A tryptophan stood out among the helical residues of this site on Listeria phage tail assembly chaperone G, part of a hydrophobic patch bordered by polar side chains.

The target sequence was: MIKIHLTNPKTGKKETFTQDYIKARYVRDGLKLNAEMTKEESDNLLVLEKGIDFIVTVMDNPKVTEDTILDGISNEEIWPLIGTVLRGVVYGQDEDESQEAGKQ

The starting design, a 70-residue minibinder, was: SELAFVEDIARQVAENFGASPEQIEESVREAFRIVDEYARTHSPEQTEADLFPIALEIVKVLREKLKAAQ

Modelled complex:
Amino acid sequence: MIKIHLTNPKTGKKETFTQDYIKARYVRDGLKLNAEMTKEESDNLLVLEKGIDFIVTVMDNPKVTEDTILDGISNEEIWPLIGTVLRGVVYGQDEDESQEAGKQ
Amino acid sequence: SELAFVEDIARQVAENFGASPEQIEESVREAFRIVDEYARTHSPEQTEADLFPIALEIVKVLREKLKAAQ
Repeated sequence: MIKIHLTNPKTGKKETFTQDYIKARYVRDGLKLNAEMTKEESDNLLVLEKGIDFIVTVMDNPKVTEDTILDGISNEEIWPLIGTVLRGVVYGQDEDESQEAGKQ
Repeated sequence: SELAFVEDIARQVAENFGASPEQIEESVREAFRIVDEYARTHSPEQTEADLFPIALEIVKVLREKLKAAQ
């Protein structure tokens, strides 16, 4: 499950969005984002743009758009947000690795 | 895991420069050193949250080192 939080720019209210189904195309898109950021002459603007497009694609929600992301999150939080979605899609949501110790 | 992401980024940068197997392993070790250095002054939760910006810094550092080795 991928979970993100955006502040609605019109109301100031924090909203939560989830995606429970990770399509194989999202994994491919995440790997392409890795490739973009590791290019010999990477461009942080292009990485940012592709990162936002990746979030929009993965969340598959009409309220999660380039504009609602750009207006609903601070500049300090955009890179962590991209990282959260990328890691959740490609690396199995290691940030959600709560201890599933079976039955404690 | 966060280590898998960091390792993948470091390997891919080194591979893009045509690095030898030894240089690739050194690049991975350098990437982990950068994460460890950040973790000395930040909580585990903050380090995990900032892993993507840390990876951007790793790319920058590795690119400089690998260019110097060419």

All structures and binding outcomes here were computed, and none came from an assay.

Round 1 changed the binder's A to N at position 4 in helix 1 and V to F at position 59 in helix 3, which had rested on target Y91 and T38, respectively. The pair was expected to lower affinity sharply. No reliable complex emerged, so contacts could not explain why.

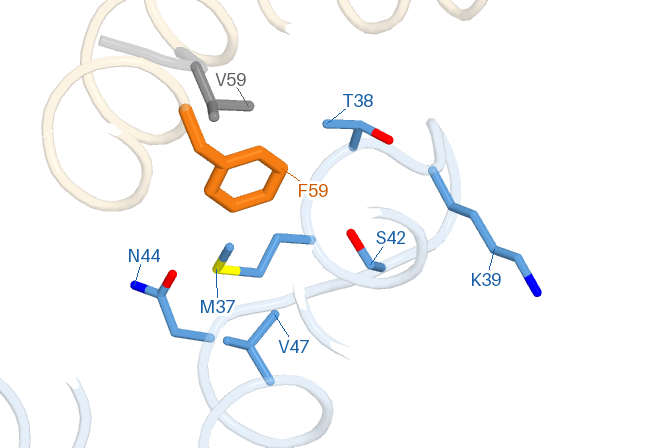
V to F at position 59, with the old side chain gray, the new one orange, and target residues including M37 and T38 blue. Only one of the repeated predictions is pictured each time, with dashes for its possible hydrogen bonds; the discussion ignores those that don't recur across predictions.

Round 2 made D to E at position 8 and N to R at position 16, whose original residues hydrogen-bonded to target Y91 and the T38 backbone. The result was likely a far poorer binder than the start. R16 added contacts, but E8 stopped packing against Y91 and binder F17 left target E40, perhaps outweighing that gain.

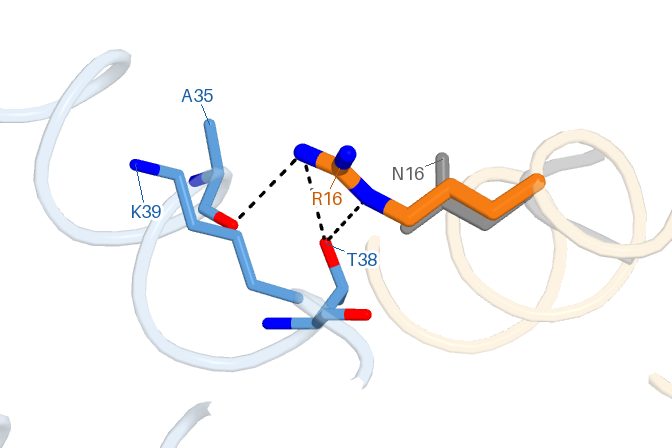
N to R at position 16, beside target A35, T38 and K39.

Round 3 combined I to L at position 9, L to Q at position 51 and F to W at position 52. I9 had touched target N34, M37 and T38, and L51 target R87, while F52 sat in a target pocket of M37, V47, W79, I82, G83 and L86. The prediction came out far worse, with no dependable pose. The larger indole may have crowded the pocket.

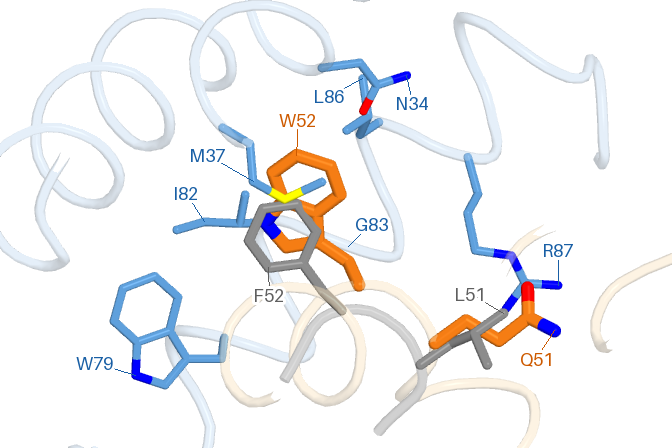
F to W at position 52 and L to Q at position 51, with target M37, W79 and R87.

Round 4 tried Q to R at position 12, against target T38, and A to L at position 55, which grazed target M37. Judged against the start, predicted binding was greatly diminished. Both contacts survived, but binder L56 stopped packing against M37, and binder R63 against target E40, suggesting that helix 3 had shifted.

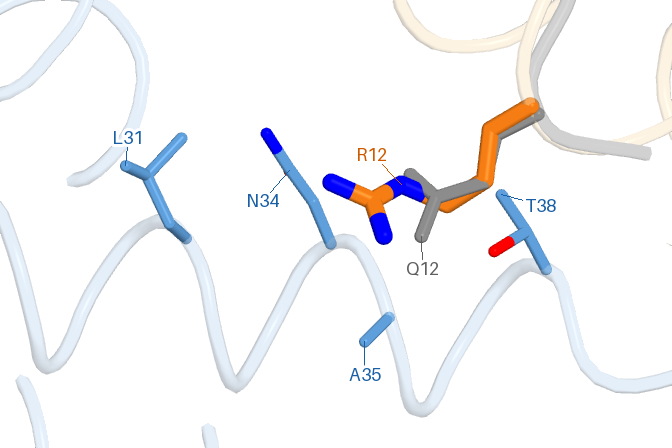
Q to R at position 12, near target N34 and T38.

Round 5 made A to K at position 4, F to K at position 17 and E to D at position 48, which had contacted target Y91, E40 and R87, respectively. These were expected to leave affinity about intact and were not kept. K17 and D48 formed salt bridges with E40 and R87, perhaps only repaying the cost of shedding water.

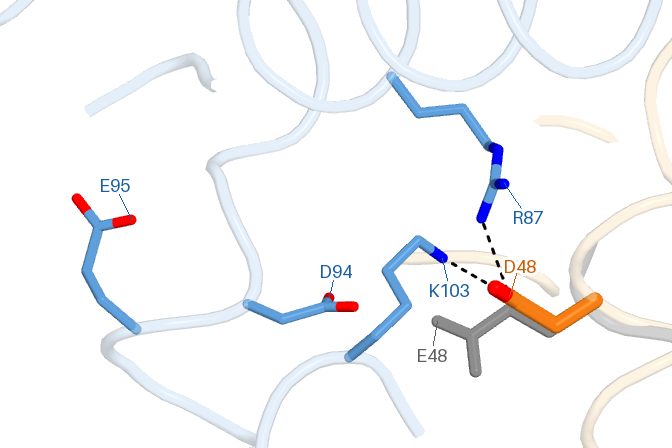
E to D at position 48, with target R87, D94 and E95.

Round 6 brought A to L at position 49, F to N at position 52 and P to L at position 53. A49 had skimmed target P80, F52 had filled the pocket, and P53 had leaned on target W79. This was likely a much poorer binder, with no convincing pose. A small, polar asparagine probably could not replace the ring's packing.

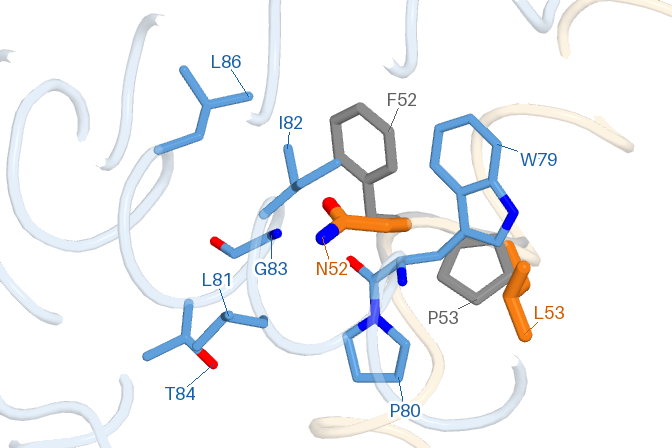
F to N at position 52 and P to L at position 53, overlaid on the earlier pose by target W79 and G83.

Round 7 made F to M at position 5, E to Y at position 48 and F to R at position 52, the pocket residue. F5 had lain against target L86, R87 and Y91, and the E48 backbone had bonded to R87. Modelled binding was far worse, and no trustworthy pose formed. Burying arginine's charge was a plausible cause, though not isolated.

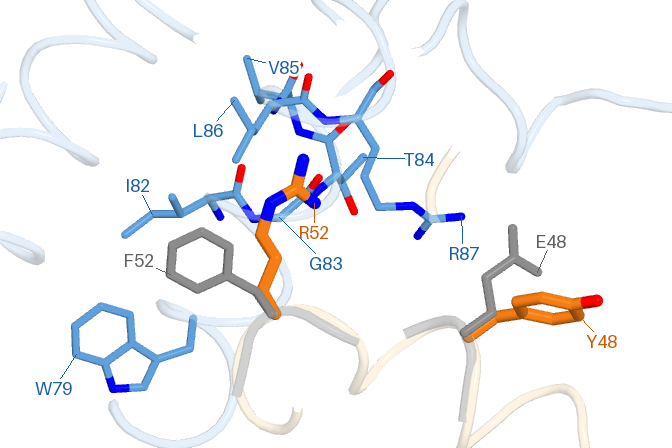
F to R at position 52 and E to Y at position 48, overlaid on the earlier pose by target W79, L86 and R87.

Round 8 tried Q to H at position 12 and E to R at position 48, the partners of target T38 and R87. Against the start, still the best design so far, these diminished predicted binding. Both contacts held, but binder F17 lost target E40. Placing a positive charge near R87 may also have hurt.

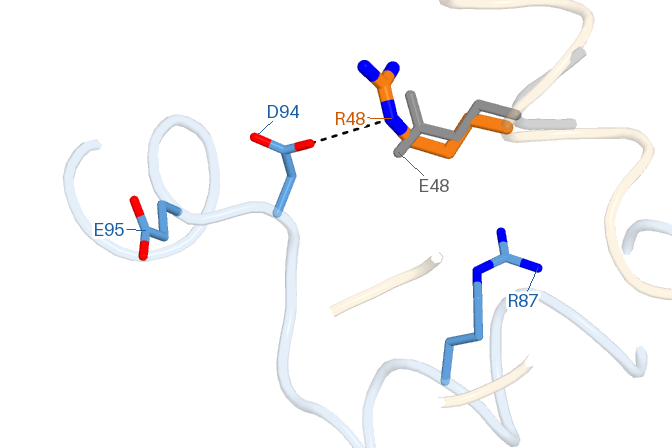
E to R at position 48, near target R87, D94 and E95.

Round 9 changed A to L at position 4 and F to L at position 5, both against target Y91. Affinity was expected to stay about level, so the start was retained. L5 reached the same target residues as F5, suggesting that a ring was dispensable there.

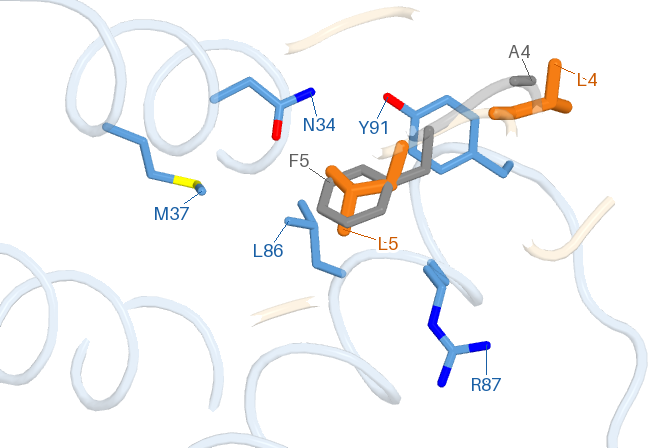
F to L at position 5 and A to L at position 4, with target L86, R87 and Y91.

Round 10 made D to Q at position 50, P to R at position 53 and E to R at position 64. D50 had brushed target P80, P53 had touched target W79, and E64 had no steady partner. This was likely a better binder and became the best design so far. R53 still lay against W79, and no new contact explained the gain. Removing proline may have steadied helix 3, or the added positive charge may have suited an acidic target.

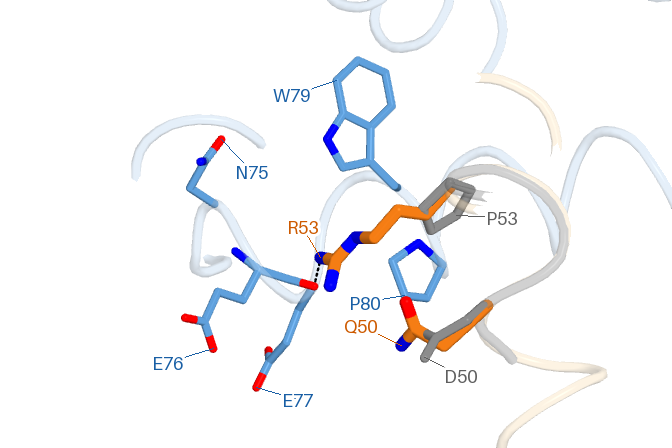
P to R at position 53 and D to Q at position 50, near target E76, E77, W79 and P80.

Round 11 added F to Y at position 17 and R to K at position 63. Both old residues had touched target E40, and R63 had bonded to the target backbone at M37 and K39. The prediction was better, and both substitutions were carried forward. Y17 stayed on E40, while K63 hydrogen-bonded to target S42 and the K39 and E40 backbone. Lysine's compact amine perhaps fitted this loop more neatly.

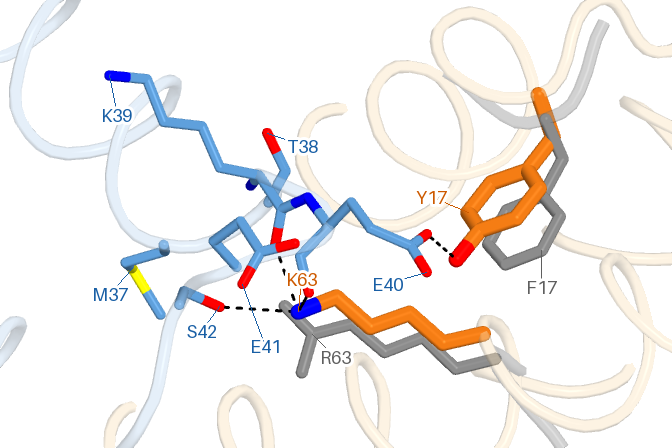
R to K at position 63 and F to Y at position 17, with target K39, E40 and S42.

Round 12 tried E to L at position 48, by then only grazing target R87, and F to I at position 52 in the pocket. Judged against the best design so far, predicted binding fell steeply, with no reliable pose. Branched isoleucine probably filled the pocket less well than a flat ring.

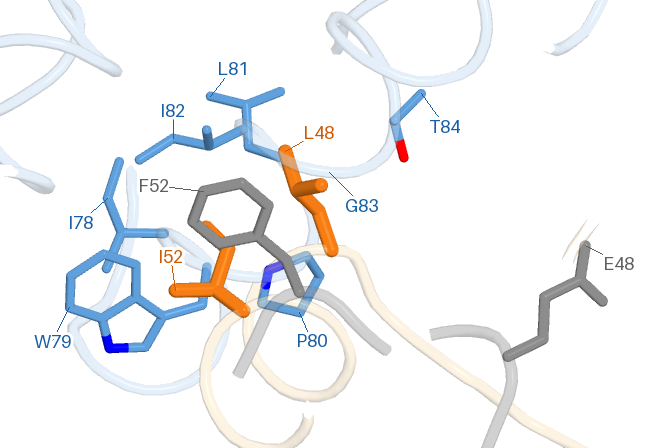
F to I at position 52 and E to L at position 48, overlaid on the earlier pose by target W79, I82 and G83.

Round 13 made F to L at position 5, then touching target M37, L86 and Y91, and L to E at position 56, against target M37, V47 and W79. These were expected to lower affinity greatly, and no credible complex formed. Since L5 had been tolerated earlier, the likelier cause was a carboxylate on the hydrophobic patch.

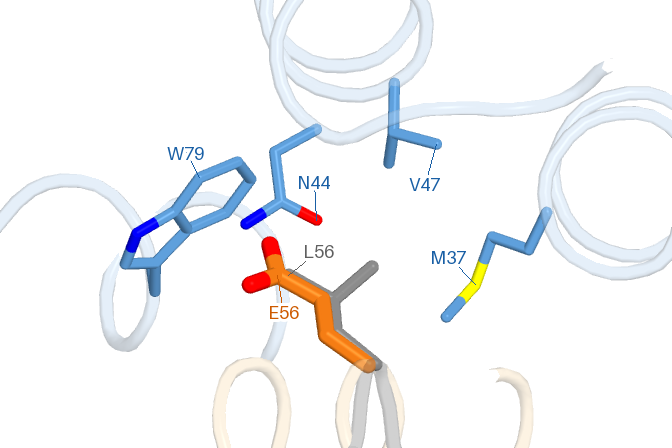
L to E at position 56, overlaid on the earlier pose by target M37, V47 and W79.

Round 14 paired F to W at position 5, beside target L86, with N to R at position 16, which had hydrogen-bonded to target T38. This was likely a far poorer binder, and its pose was uncertain. Either larger side chain might have fitted badly; R16 had now featured in two large predicted losses, though never alone.

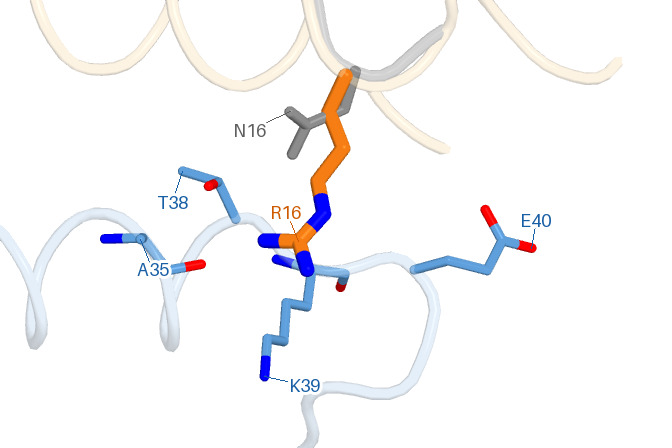
N to R at position 16, overlaid on the earlier pose by target T38 and K39.

Round 15 made I to L at position 9 and V to A at position 13, both on target T38, with F to Y at position 52 in the pocket. Computed binding was far worse. Y52 kept the pocket contacts, but L9 lost T38 and binder K63 lost its bond to the target E40 backbone. A buried hydroxyl or looser helix 1 packing could have been responsible.

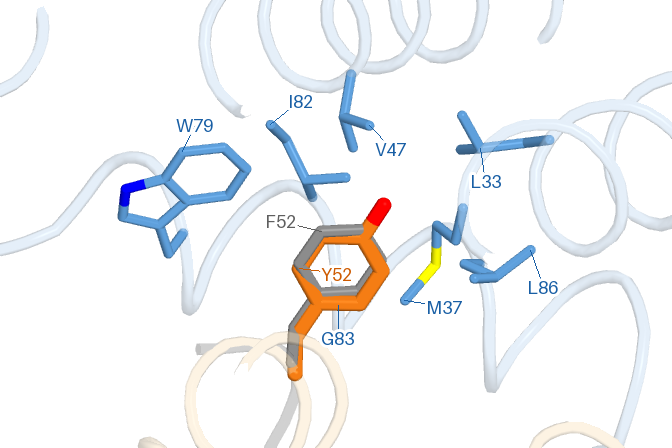
F to Y at position 52, among target M37, V47, W79 and L86.

Round 16 tried E to L at position 48, at the edge of target R87, and K to F at position 63, which had bonded to the target loop. Against the best design so far, predicted binding was about unchanged, and neither was kept. L48 engaged R87 and F63 lay along target T38, K39 and E40, so packing may have offset the lost hydrogen bonds.

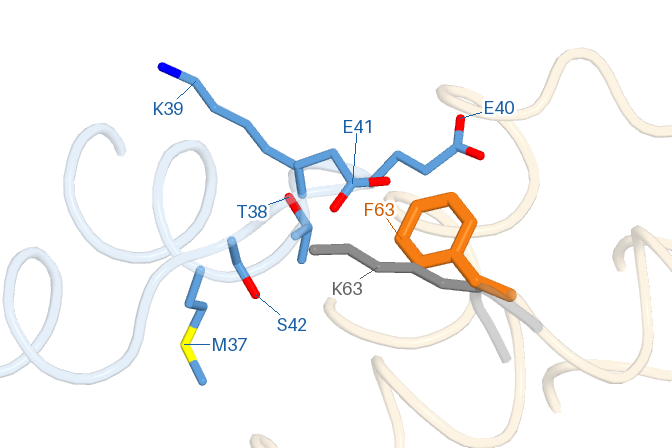
K to F at position 63, beside target T38, K39 and E40.

Round 17 made F to Y at position 5, against target M37, L86 and Y91, and K to N at position 60, which scarcely reached target N44. These were expected to raise affinity and were kept. Y5 hydrogen-bonded to target N34 and touched target Q104, while N60 bonded to N44. Helix 1 gave up its Y91 contacts, so the new bonds and closer helix 3 packing presumably more than compensated.

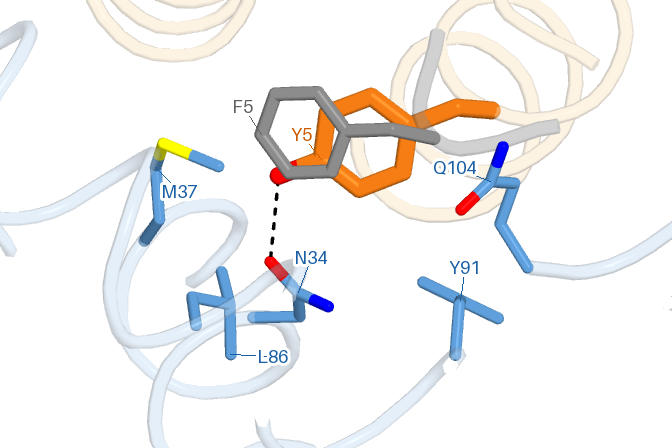
F to Y at position 5, with target N34, Y91 and Q104.

That design, carrying the substitutions of rounds 10, 11 and 17, was the best overall and was predicted to bind far better than the start: SELAYVEDIARQVAENYGASPEQIEESVREAFRIVDEYARTHSPEQTEAQLFRIALEIVNVLKRKLKAAQ

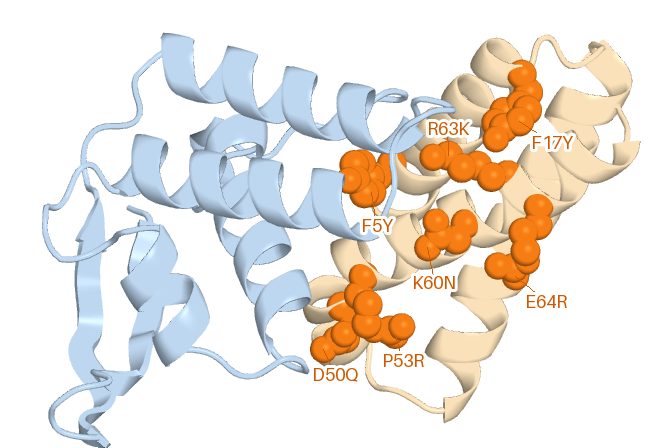
The whole final complex, with the target pale blue, the binder pale orange and side chains that differ from the start as orange spheres.

The predictions favored a hydrophobic core of binder F52 and L56 against target M37, V47 and W79, with binder I9, V13 and N16 gathered around target T38. At the rim they favored hydrogen-bonding side chains: tyrosine at position 5 for target N34, asparagine at 60 for target N44, and lysine at 63 for the target loop around S42. Arginine over proline at 53 also accompanied a gain, though none of these was tested alone. Extra salt bridges brought no evident benefit. The predictions argued against a charge at 56, arginine at 16 and, most consistently, replacing F52, since every variant that did so fared far worse.